The starting design is a 63-residue minibinder that lays its second helix across the strands of a BYS1 domain protein, with further contacts from its first helix and an early loop.

Target: MHITTTLLTTASALLILPTLTAAAAGNAVVTNNCNTPIYLWSVGGSVGPRQTIAPGASYTEALHYDPASGGVALKITKTPDGLYDGSPQLNYAYTLDGAKTWYDLSSVFGDAFAGSVLSVKPSDTSCAKICWPNGVNPGGSQVKTCQAGSSEVLTVCAAAC

Starting binder: MKRKVFSDEELEELLRRFDEEFYEKFGDIIEKGEDPSSPFARFKRASFVMTGKILIEKNKKQQ

Nothing here is measured: the structures are predicted, and each effect comes from comparing computed interfaces. Replaced residues are always the binder's, and the residues they touch are the target's.

## Variant 1

Met50 rests on target Val43, while Lys32 has no steady partner. Does predicted binding get worse or better with alanine in place of Lys32 and valine in place of Met50?

Result: Worse, most likely. The binder cannot be placed reliably, so contacts offer no explanation. The start remains the current lead.

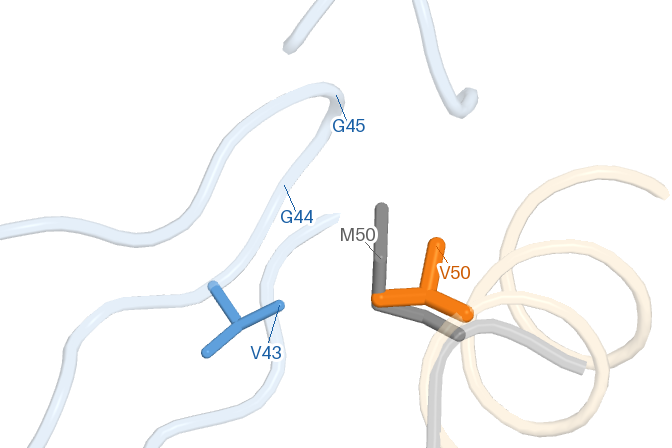
Valine in place of Met50 near target Val43, with the old side chain gray, the new orange and the target blue. Only one of the repeated predictions is pictured each time, with dashes for its possible hydrogen bonds; only those that persist from model to model count as bonds in the text.

## Variant 2

Phe40 lies against target Ala93, Trp102, Val143 and their neighbors; Phe43 covers Ser69 through Ala73, plus Ala93. How would the binder fare with leucine in place of both?

Result: Likely better, and this becomes the current lead. Leu43 takes over much of Phe40's patch, Leu40 keeps Val143, and binder Arg42 gains a salt bridge to target Asp97. The smaller pair may let the helix reseat.

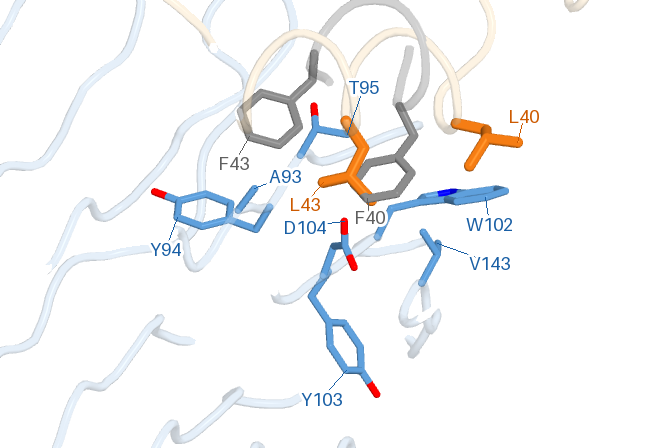
Leucines in place of Phe40 and Phe43 near target Ala93, Trp102 and Val143, with the old binder overlaid on the new pose.

## Variant 3

Ala46 sits against target Gly71 and Val72. Is tyrosine in place of Ala46 expected to make the binder stickier?

Result: No, it is predicted to be less sticky. No dependable pose emerges; the ring is probably too large for this spot.

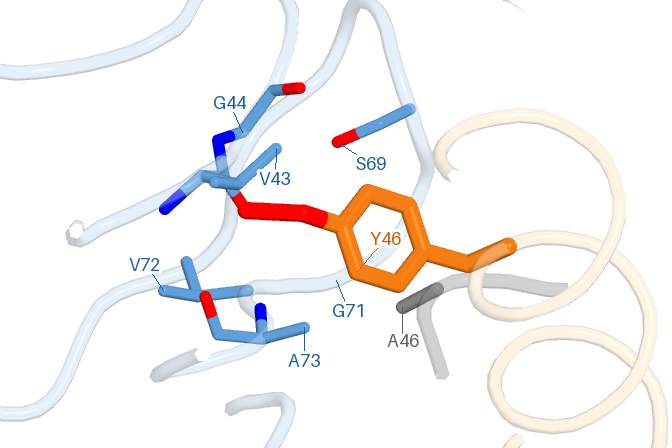
Tyrosine in place of Ala46 near target Gly71 and Val72.

## Variant 4

Lys58 leans on target Tyr84. Is aspartate in place of Lys58 a gain, a loss or neutral for modelled binding?

Result: A predicted gain, carried forward. Asp58 still touches Tyr84, so the contacts leave the reason open, though shedding positive charge may help.

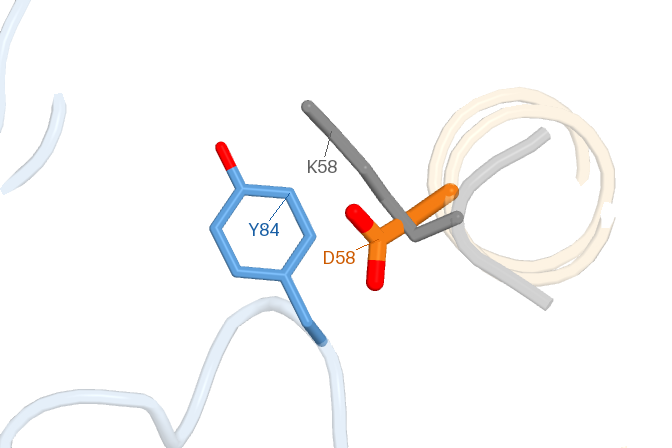
Aspartate in place of Lys58 beside target Tyr84.

## Variant 5

Arg42 touches target Tyr65 and Gly70, hydrogen-bonds to Leu96's backbone and pairs with Asp97. Would histidine in place of Arg42 be expected to raise or lower binding?

Result: Likely neither, so arginine stays. His42 touches only Gly70, suggesting that the salt bridge is dispensable.

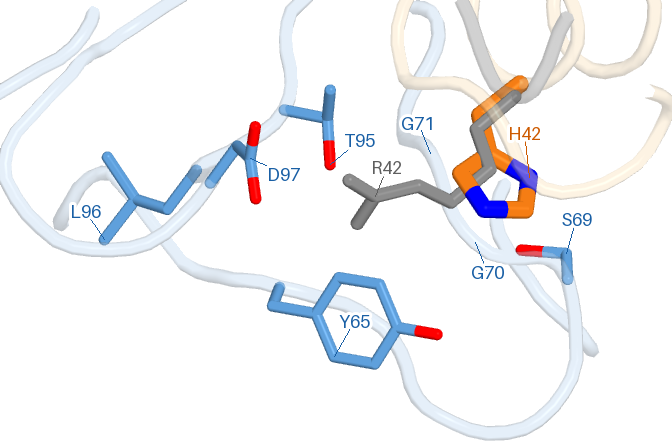
Histidine in place of Arg42 near target Gly70 and Asp97.

## Variant 6

Arg45 hydrogen-bonds to target Ser69's backbone, and Ala46 meets Gly71 and Val72. With alanine in place of Arg45 and valine in place of Ala46, is the binder expected to retain less affinity?

Result: No, predicted affinity is about the same, and neither is kept. Ala45 loses the bond, while Val46 adds Ala73 and a backbone hydrogen bond to Lys75. The effects may cancel, or both may be small.

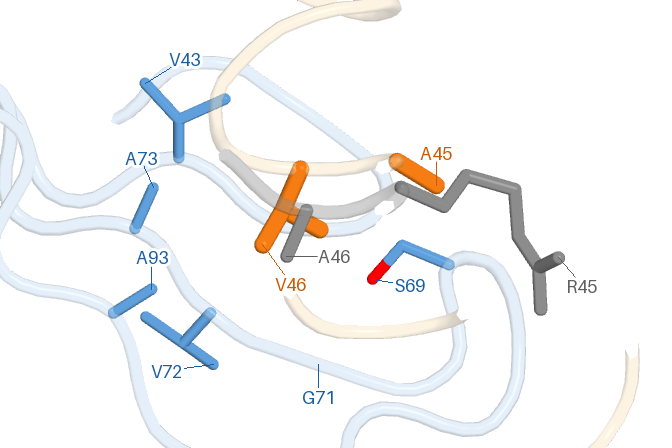
Alanine in place of Arg45 and valine in place of Ala46 near target Ser69 and Ala73.

## Variant 7

Glu21 touches target Val108 and bonds to Phe109's backbone, Lys25 has no steady partner, and Ala46 meets Gly71 and Val72. Is computed binding worse or better with alanine in place of Glu21, histidine in place of Lys25 and valine in place of Ala46?

Result: Far better, most likely, and all three enter the current lead. Ala21 keeps Val108, and Val46 again adds Ala73 and Lys75. His25 settles against Ser106 and Trp132, hydrogen-bonding to Asn137 and Ser107's backbone, while binder Phe26 and Asp28 also reach the target. This new foothold plausibly helps, but no replacement is tested alone.

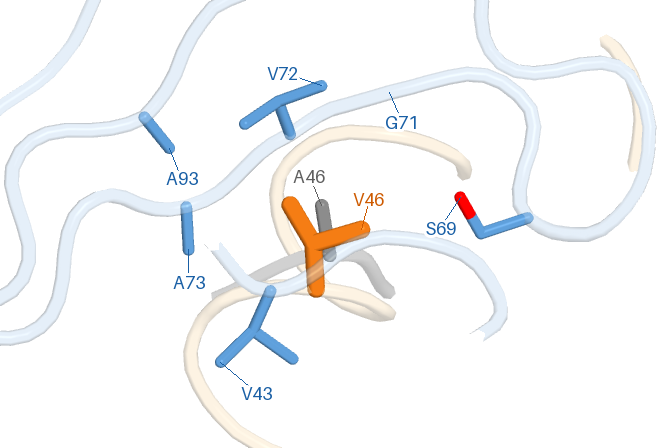
Valine in place of Ala46 near target Gly71, Val72 and Ala73.

## Variant 8

Phe26 touches target Asp104 and Ser106; Asp28 and Arg45 bond to the backbones of Ser141 and Ser69, respectively. How would the binder fare with tyrosine in place of Phe26, glutamine in place of Asp28 and valine in place of Arg45?

Result: Likely far worse than the current lead. Tyr26 hydrogen-bonds to Asp104, but Gln28 loses steady contact and Val45 only grazes Ser69. The lost backbone bonds may outweigh the new one.

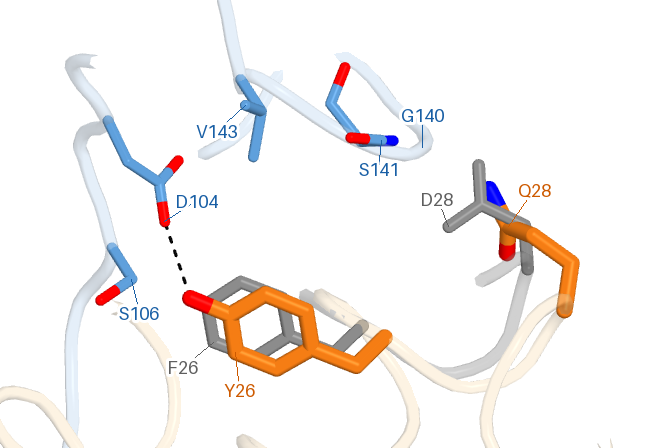
Tyrosine in place of Phe26 and glutamine in place of Asp28 near target Asp104 and Ser141.

## Variant 9

Phe6, in the early loop, rests on target Asp85. Is arginine in place of Phe6 predicted to make the binder stickier?

Result: No, less sticky as modelled. Arg6 bonds to the backbones of Tyr84 and Asp85 without forming a salt bridge, perhaps a poor trade for the ring's packing.

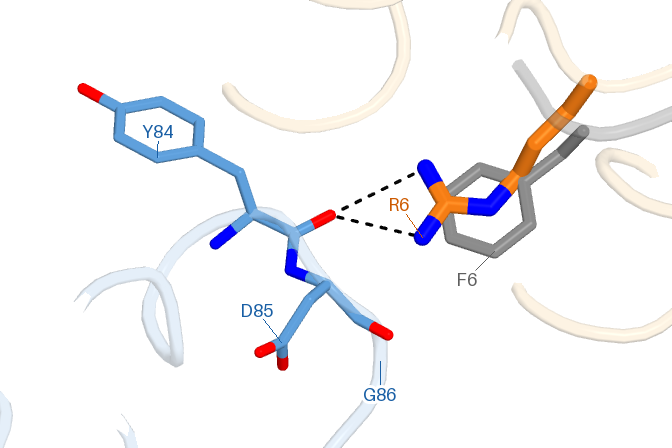
Arginine in place of Phe6 near target Tyr84 and Asp85.

## Variant 10

Phe18, on the first helix, contacts target Val108 and Phe109. Is valine in place of Phe18 a gain, a loss or neutral?

Result: A computed gain, carried forward. Val18 keeps only Phe109, while binder Glu24 and His25 gain hydrogen bonds to target Gly140 and Asp104, respectively. Less bulk may help the helix settle, but those bonds also appear in variant 9 and cannot alone explain the gain.

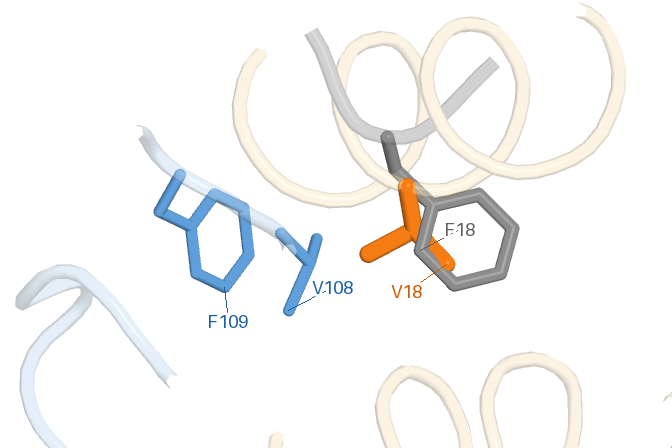
Valine in place of Phe18 near target Val108 and Phe109.

## Variant 11

Pro39 touches target Asp97 and Trp102, and Arg45 bonds to Ser69's backbone. Would leucine in place of Pro39 and asparagine in place of Arg45 be predicted to raise or lower binding?

Result: Lower it, most likely. Asn45 preserves the bond, but Leu39 loses Asp97, and binder Leu40 leaves target Trp102 and Val143. Rigid proline may position this end of the helix, though its effect is not isolated.

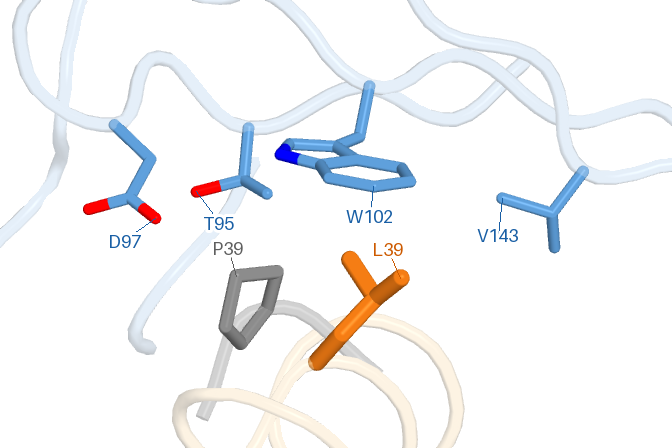
Leucine in place of Pro39 near target Asp97 and Trp102.

## Variant 12

Arg17 lies against target Phe109. With isoleucine in place of Arg17, does the binder retain less predicted affinity?

Result: No, about the same is expected, and arginine stays. Ile17 also meets Phe109, suggesting that this contact needs no charge.

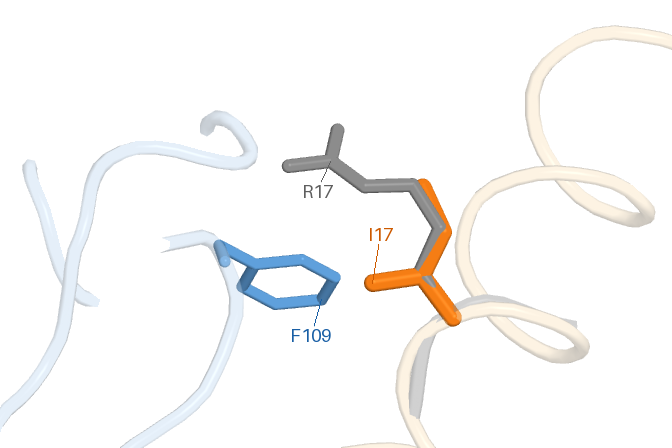
Isoleucine in place of Arg17 beside target Phe109.

## Variant 13

Asp58 touches target Tyr84. Does modelled binding get worse or better with glutamate in place of Asp58?

Result: Most likely neither, so aspartate stays. Glu58 keeps both contact and charge, and its extra length seems unimportant.

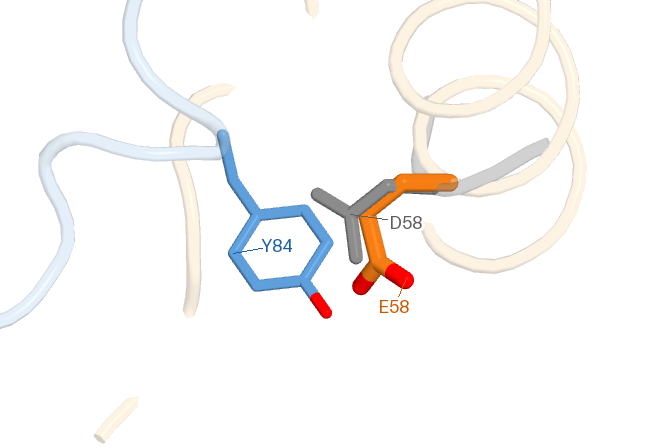
Glutamate in place of Asp58 beside target Tyr84.

## Variant 14

His25 now hydrogen-bonds to target Asp104, Gly140 and Ser141, and touches Ser106 and Gln142. How would the binder fare with tyrosine in place of His25?

Result: Likely on par with the current lead, which stands. Tyr25 trades those bonds for one to Ser107's backbone and reaches Trp132 and Asn137. Either polar ring apparently suits this patch.

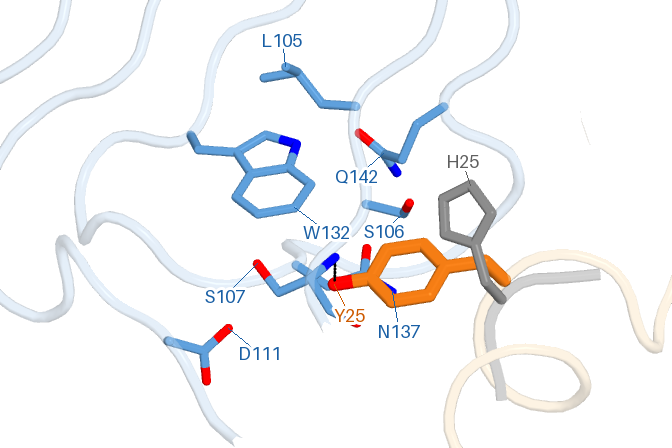
Tyrosine in place of His25 near target Ser107, Trp132 and Asn137.

## Variant 15

Val46 covers target Gly71 through Ala73, Ser47 bonds through its backbone to Lys75 and Asn91, and Phe48 touches Ser106. Is the binder expected to be stickier with histidine in place of Val46, aspartate in place of Ser47 and threonine in place of Phe48?

Result: No, it is predicted to be less sticky. Asp47 forms a salt bridge with Lys75, but His46 shifts to Gly44 and Ser69, and Thr48 loses steady contact. Disrupted packing may cost more than the charge pair returns.

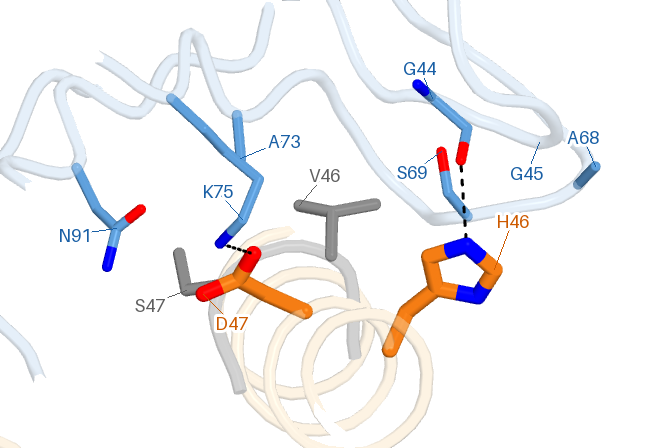
Histidine in place of Val46 and aspartate in place of Ser47 near target Gly44 and Lys75, with the old binder overlaid on the new pose.

## Variant 16

Ile29, in the loop between the helices, touches target Ser141. Is leucine in place of Ile29 a gain, a loss or neutral?

Result: Neutral by prediction, and not kept. Leu29 merely brushes Ser141, suggesting that this contact contributes little.

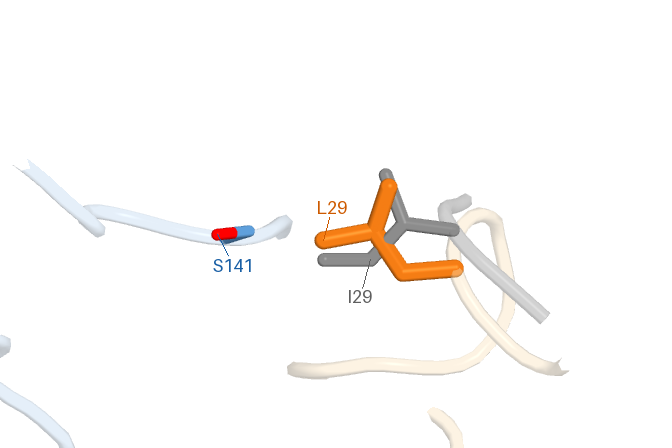
Leucine in place of Ile29 beside target Ser141.

## What the target favors

The best design overall is variant 10, predicted to bind far better than the start. It carries Val18, Ala21, His25, Leu40, Leu43, Val46 and Asp58.

Final binder: MKRKVFSDEELEELLRRVDEAFYEHFGDIIEKGEDPSSPLARLKRVSFVMTGKILIEDNKKQQ

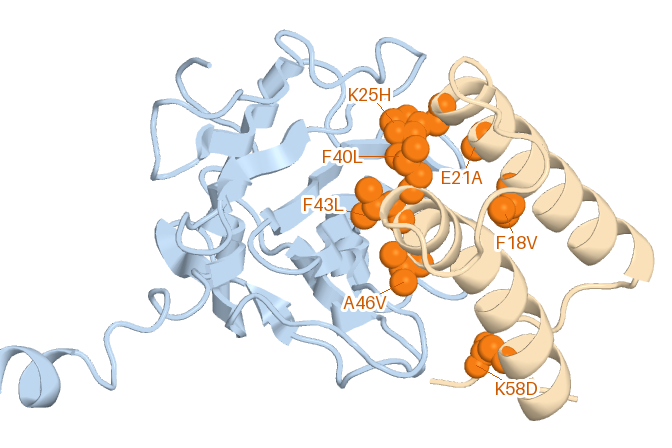
The final complex, with the target pale blue, the binder pale orange and side chains that differ from the start as orange spheres.

The predictions favor modest hydrophobic side chains where the second helix crosses the target's strands: leucines together at binder positions 40 and 43, and a small residue such as valine at 46. At 58, beside target Tyr84, they favor an acidic residue over lysine. On the first helix, they favor valine at 18 against target Phe109, and histidine or tyrosine at 25, accompanied by alanine at 21. Binder positions 17, 29 and 42 tolerate the replacements tried.

The predictions argue against tyrosine at binder position 46 and arginine at 6. They also suggest keeping binder Phe26, Asp28, Pro39, Ser47, Phe48 and Met50, though these are only tested in combinations. A new hydrogen bond or salt bridge is no assurance of better predicted binding when existing packing is lost.